Interviewer: What surface of the target does this binder cover?

Designer: It covers a largely hydrophobic strand of bacterial 5-keto-2-deoxygluconokinase, together with the neighbouring helices and loops. The 81-residue minibinder pairs one of its own strands with the target's, and side chains pack around that seam. All structures and rankings here come from computation, and no affinity is measured.

Interviewer: The target sequence is: MNAAVKRLDVICIGRVAVDLYAQQIGSRLEDVASFAKYLGGSSGNVAFGTAIQGLKSAMLARVGDEHNGRFLRETLNRAGVDTEYLITDKSRLTALVMLGIKDQETFPLIFYRDNCADMALNA

The starting binder, our first reference, is: SVKKLTLKPPKNGKAFIKYIKKPPLTREEAIKIALKIIKKYGDDVNVVIVADDDGNVVIIYVFDDDDYVVEIYIFGDDDDV

Backbone model:
Amino acid sequence: MNAAVKRLDVICIGRVAVDLYAQQIGSRLEDVASFAKYLGGSSGNVAFGTAIQGLKSAMLARVGDEHNGRFLRETLNRAGVDTEYLITDKSRLTALVMLGIKDQETFPLIFYRDNCADMALNA
Amino acid sequence: SVKKLTLKPPKNGKAFIKYIKKPPLTREEAIKIALKIIKKYGDDVNVVIVADDDGNVVIIYVFDDDDYVVEIYIFGDDDDV
Repeated sequence: MNAAVKRLDVICIGRVAVDLYAQQIGSRLEDVASFAKYLGGSSGNVAFGTAIQGLKSAMLARVGDEHNGRFLRETLNRAGVDTEYLITDKSRLTALVMLGIKDQETFPLIFYRDNCADMALNA
Repeated sequence: SVKKLTLKPPKNGKAFIKYIKKPPLTREEAIKIALKIIKKYGDDVNVVIVADDDGNVVIIYVFDDDDYVVEIYIFGDDDDV
């Protein structure tokens, strides 16, 4: 066995999605006019964080074949995450989560995850 | 918005912990196990595989979307833990 070409410290497996955070803090989600886009998903953030910390990390997940899927791949790549196992699903869209910040205790969420690529990891 | 991820102990104090006396797993074998775990629990779990410097898998963490530990697999001979 010879695996000297690639050395990985951590392999993360799970979901990645795009998180859209409301930019009008204190507004109802119905009133928000703009959003900031970020990488979401617990295992995706572990892969991102471990790579930033200097570990050799990889992410095994599925993303859609569109602008958000490319955003997730590029974001992980810029952090140093190995995305060889990040699969582009040509038949499903990348999952989205819209998050509002109304006050210190109120964070409305909308999940756009039905039949999305992150749900098809074991298909 | 990068955050350091810290896993929480099991909610009920009853995480499934399995010590495996087999030779260390390759990454590919561990990935196959991880995919079976995800299929078993559905889309609500995440898996992190940790390998040593030789590429042998030493631990697999399974945790839910709230970062609570669900299962831990520890690999090695005799498991003197």

Each variant is compared with the reference, the best design so far. What happens with V48->S?

Designer: It ranks lower. Binder V48, on the second strand, rests against target C12 and V46, whereas the serine variant has no reliable predicted pose. A small polar side chain probably makes a poor substitute in this nonpolar contact. Valine stays.

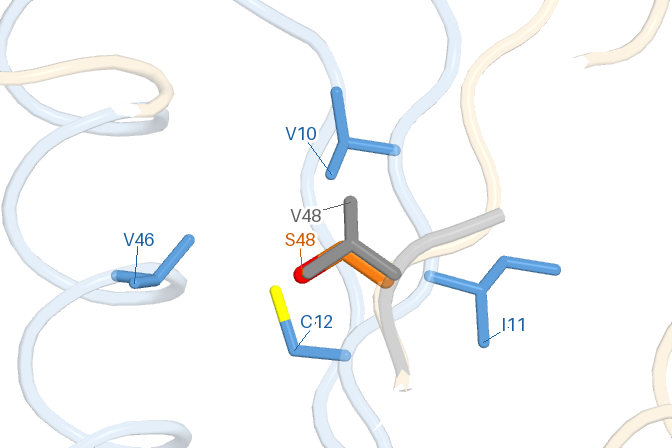
V48->S beside target V10, I11, C12 and V46, with the old side chain gray, the new one orange and target residues blue. Here and below, any dashes link polar atoms that lie close in one sampled model; a bond that most other predictions lack is treated as absent in the text.

Interviewer: What about its neighbour, V47->W?

Designer: That variant ranks far lower. Binder V47 forms a backbone hydrogen bond with target I13, part of the strand pairing. With tryptophan, the binder cannot be placed with confidence. The large ring may not fit while the two backbones remain close enough to pair.

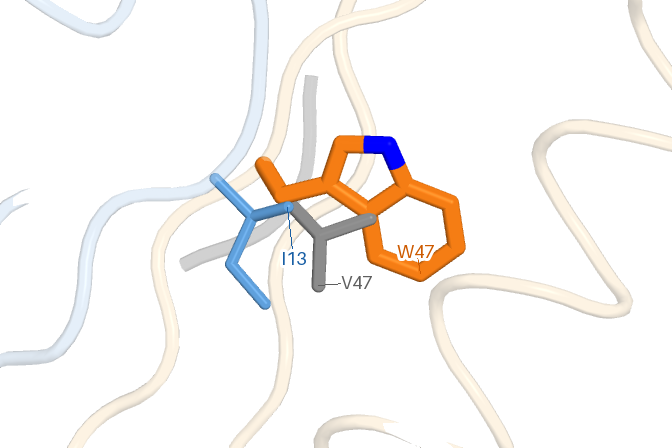
V47->W shown with target I13.

Interviewer: And V47->I at the same position?

Designer: It ranks about the same, so the reference keeps valine. Isoleucine preserves the backbone bond to target I13, although binder I38 loses its contact with that residue. Valine and isoleucine are both beta-branched and suit strands, which suggests that this position accepts one extra carbon but not a bulky ring system.

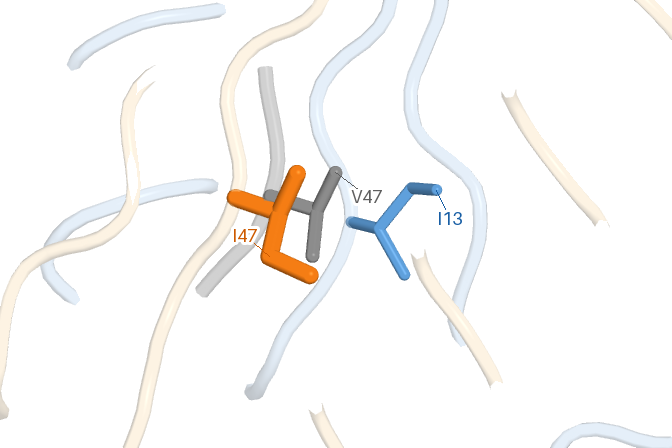
V47->I shown with target I13.

Interviewer: How does D43->E fare?

Designer: The ranking hardly moves, and aspartate stays. Binder D43 lies in a loop, touching target M119 and hydrogen bonding through its backbone to target R15. Glutamate keeps both contacts and also leans against R15. A bond made by the backbone plausibly cares little about the length of the acidic side chain.

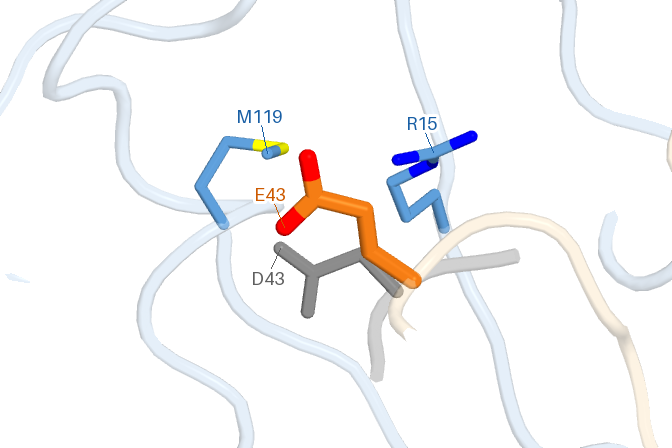
D43->E beside target R15 and M119.

Interviewer: What does I38->R do in the binder's first helix?

Designer: It comes out roughly level with the reference and is not kept. Isoleucine contacts target I13 and L121, while arginine contacts target G14 and L121. Elsewhere, the backbone of binder D53 gains a hydrogen bond to target R7. Arginine's long hydrocarbon stem may replace some of the nonpolar packing.

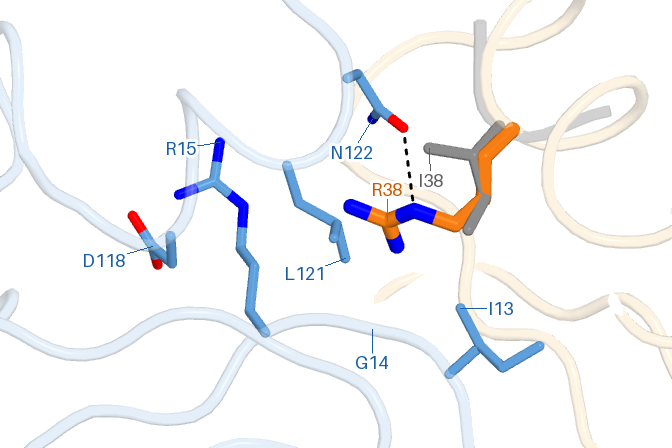
I38->R among target I13, G14, R15, D118, L121 and N122.

Interviewer: And the loop mutation D53->E?

Designer: Its rank is essentially unchanged, so D53 remains. Binder D53 sits near target D9, placing two negative charges together. The glutamate variant instead shows a backbone hydrogen bond to target R7, but binder I31 loses contact with target L60, and binder N46 loses its bond to the backbone of target S43. These changes may cancel out.

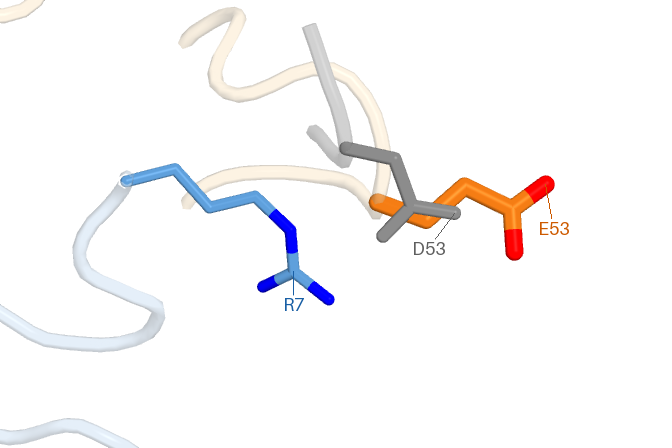
D53->E beside target R7.

Interviewer: At the binder's amino terminus, what comes of S1->V?

Designer: It ranks alongside the reference, which stays as it is. Serine only grazes target Y38, while valine settles against it. A nonpolar group suits an aromatic neighbour, but a chain end may be too mobile for that contact to count for much.

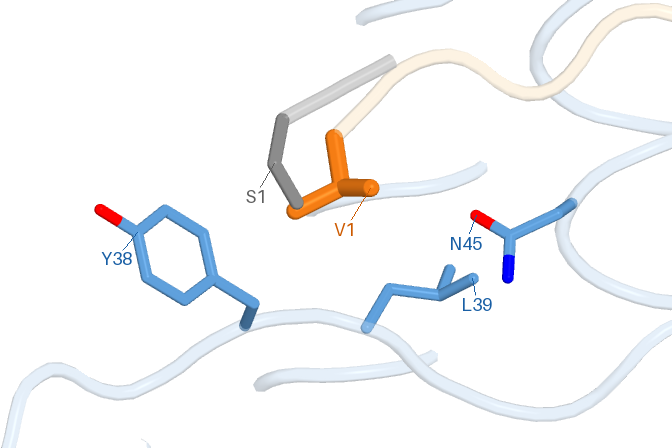
S1->V near target Y38, L39 and N45.

Interviewer: What about reversing a charge with D53->R?

Designer: There is no real change in rank, and the mutation is left out. Arginine removes the like-charge pairing with target D9 and merely brushes target R7. Since aspartate, glutamate and arginine fare alike, charge at this binder position seems to matter little.

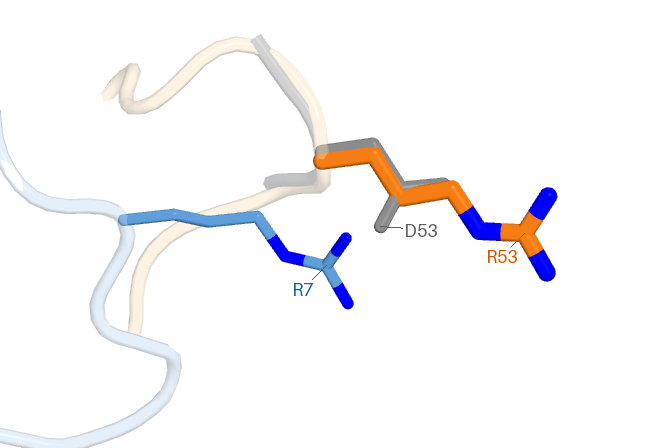
D53->R beside target R7.

Interviewer: How does D67->I compare?

Designer: It ranks lower, so the starting design is still the reference. Binder D67, in a loop, hydrogen bonds to target S42. The isoleucine variant yields no dependable pose, leaving its contacts unknown. Its branched, nonpolar side chain may sit badly beside the serine or restrict the shape of the loop.

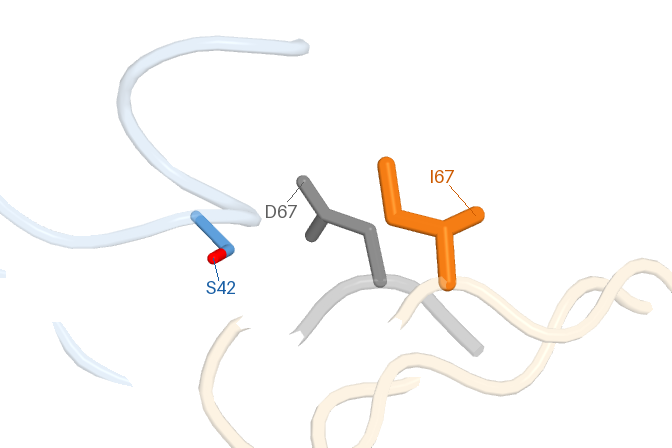
D67->I laid onto the earlier design's pose, beside target S42.

Interviewer: What happens with T6->P?

Designer: This variant ranks far higher and becomes the reference. Binder T6, in a loop, makes no consistent target contact, whereas proline packs against target V46. Binder V48 also gains contact with target V10, and binder F63 with target S43 and V46. Meanwhile, binder L5 leaves target V46, and binder N46 loses its bond to the backbone of target S43. Proline offers a nonpolar ring and restricts backbone motion, so it may both cover the target helix and steady the loop.

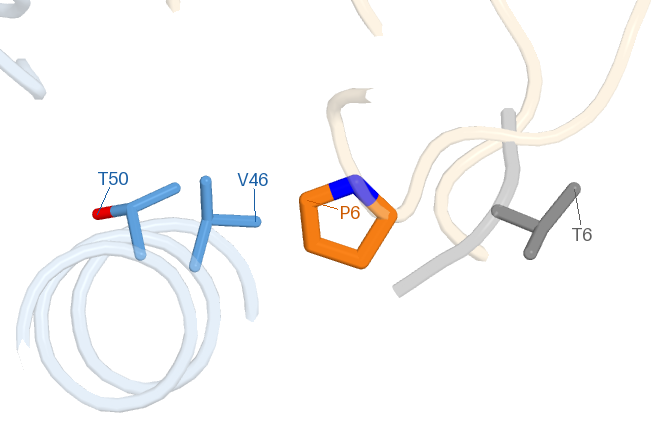
T6->P beside target V46 and T50.

Interviewer: With P6 in place, what does N46->Q do?

Designer: The variant ranks lower, and asparagine stays. Binder N46, on the second strand, touches target S43 and hydrogen bonds to it. Glutamine contacts target S42 and S43 and bonds to the S43 backbone, while binder F63 loses its packing against target S42, S43 and V46. The longer side chain may displace that aromatic ring from the helix.

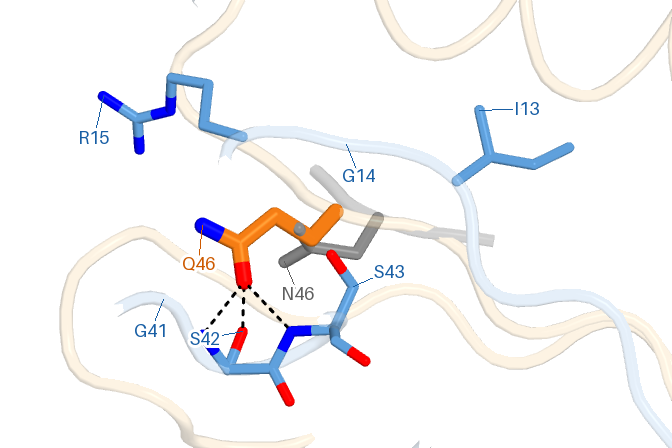
N46->Q among target I13, G14, R15, G41, S42 and S43.

Interviewer: And I17->V, on the binder's first strand?

Designer: The two designs rank about equally, so isoleucine is retained. Neither side chain has a lasting contact with the target, though the backbone of binder K4 gains a hydrogen bond to target Q53. A conservative change away from the interface appears to be tolerated.

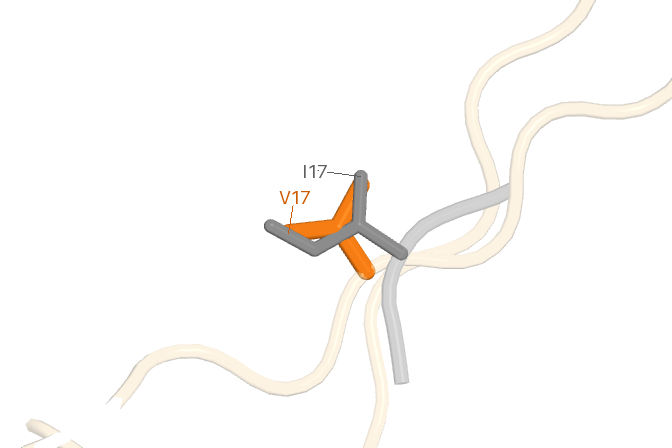
I17->V, with no target residue close enough to be drawn.

Interviewer: How does D67->G turn out?

Designer: It ranks higher and joins P6 in the reference. Glycine gives up the aspartate's hydrogen bond to target S42 and scarcely touches that residue. Elsewhere, binder P6 gains contact with target T50, the backbone of binder D52 bonds to target R7, and binder D65 forms a salt bridge with target R15. Neither glycine nor isoleucine can make the old side-chain bond, so its loss alone cannot explain their opposite outcomes. Small size or backbone freedom probably lets this loop settle better.

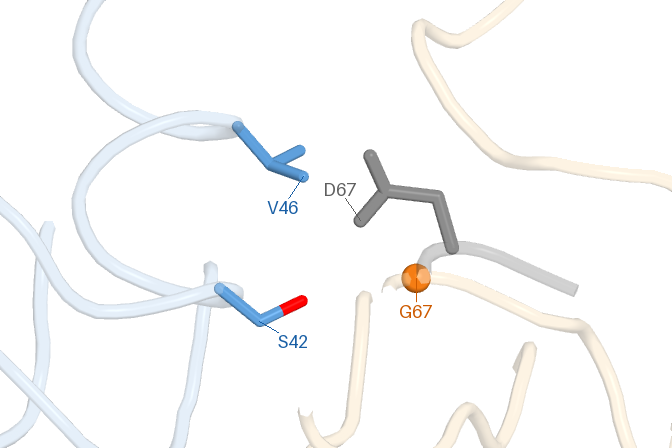
D67->G beside target S42 and V46.

Interviewer: What is the effect of I31->V?

Designer: It ranks lower than the new reference and is dropped. Binder I31 reaches from the first helix to target L60. Valine contacts target I13 instead, and binder R27 loses a hydrogen bond to target Y85. Isoleucine's extra carbon may be needed to span the gap and keep the helix seated.

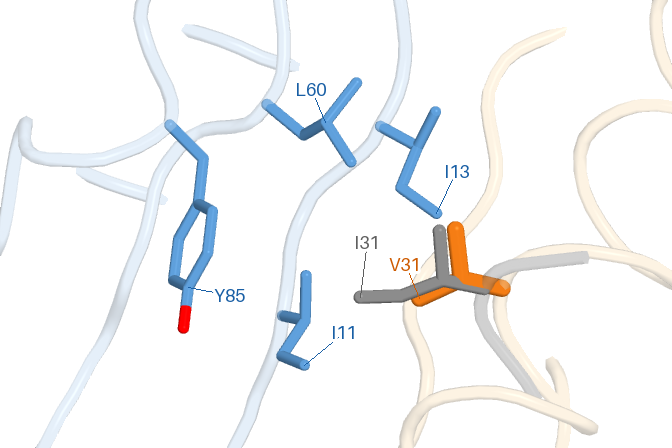
I31->V among target I11, I13, L60 and Y85.

Interviewer: And A51->F, on the second strand?

Designer: Phenylalanine ranks higher and is carried forward. Binder A51 makes a backbone hydrogen bond with target D9. F51 keeps that bond and lies across target L8, D9, V10 and I11. The ring likely covers a mostly nonpolar stretch that alanine's methyl group cannot reach, adding packing without disturbing the paired strands.

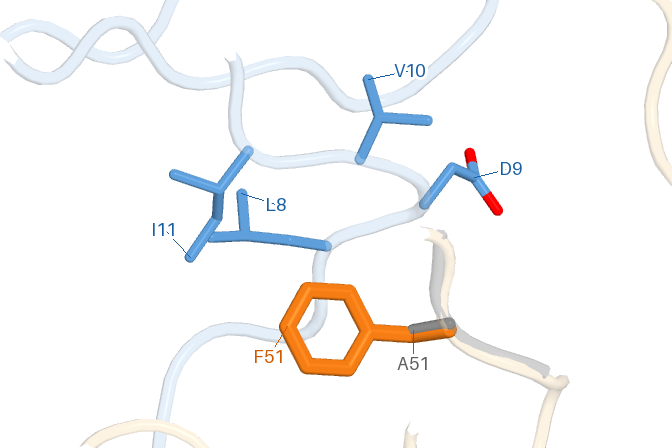
A51->F beside target L8, D9, V10 and I11.

Interviewer: What about P24->N?

Designer: The rank stays much the same, and the reference keeps proline. Neither residue at this binder loop position makes a persistent target contact, which fits the lack of an effect.

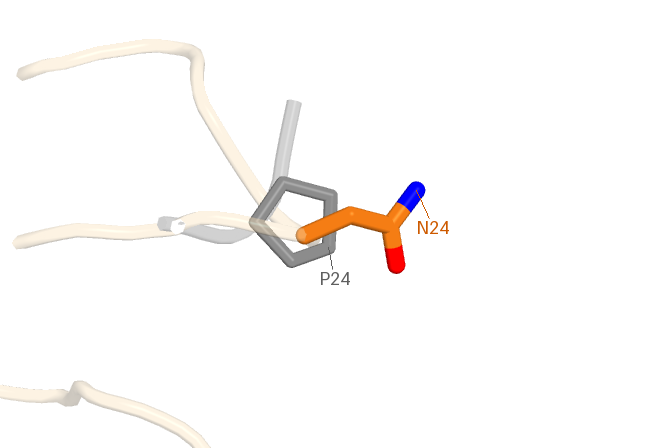
P24->N, with no target residue near enough to be drawn.

Interviewer: Which design is best overall?

Designer: The one carrying T6->P + D67->G + A51->F. It ranks far higher than the start, and its interface is predicted with confidence.

Its sequence is: SVKKLPLKPPKNGKAFIKYIKKPPLTREEAIKIALKIIKKYGDDVNVVIVFDDDGNVVIIYVFDDDGYVVEIYIFGDDDDV

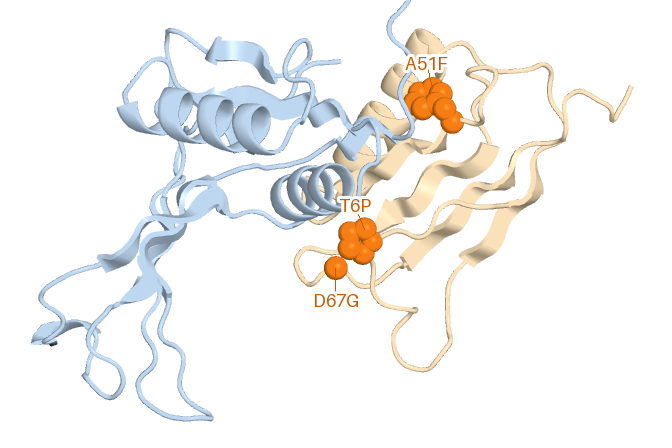
The whole final complex, with the target pale blue, the binder pale orange and the side chains that differ from the start as orange spheres.

Interviewer: What does this target want from a binder?

Designer: The predictions favor a paired strand surrounded by well-fitted nonpolar side chains. Binder V47, I49 and F51 make backbone bonds with target I13, I11 and D9, respectively. Along that binder strand, position 47 suits valine or isoleucine, 48 a hydrophobic group against target V10 and C12, and 51 an aromatic ring.

At the target helix, they favor proline at binder position 6 against target V46 and T50, with binder F63 covering target S42, S43 and V46. Nearby, the binder does best with asparagine at 46 and glycine at 67. On the binder's own helix, isoleucine is preferred at 31, where it reaches target L60. Polar contacts from the binder's loops to target R7 and R15 complete the modelled interface.

The binder changes to avoid are a small polar residue at 48, a very large one at 47, a longer amide at 46, a shorter side chain at 31 and a branched hydrophobic one at 67. The substitutions at 1, 17, 24, 38, 43 and 53 make little predicted difference, even where they add a contact or reverse a charge.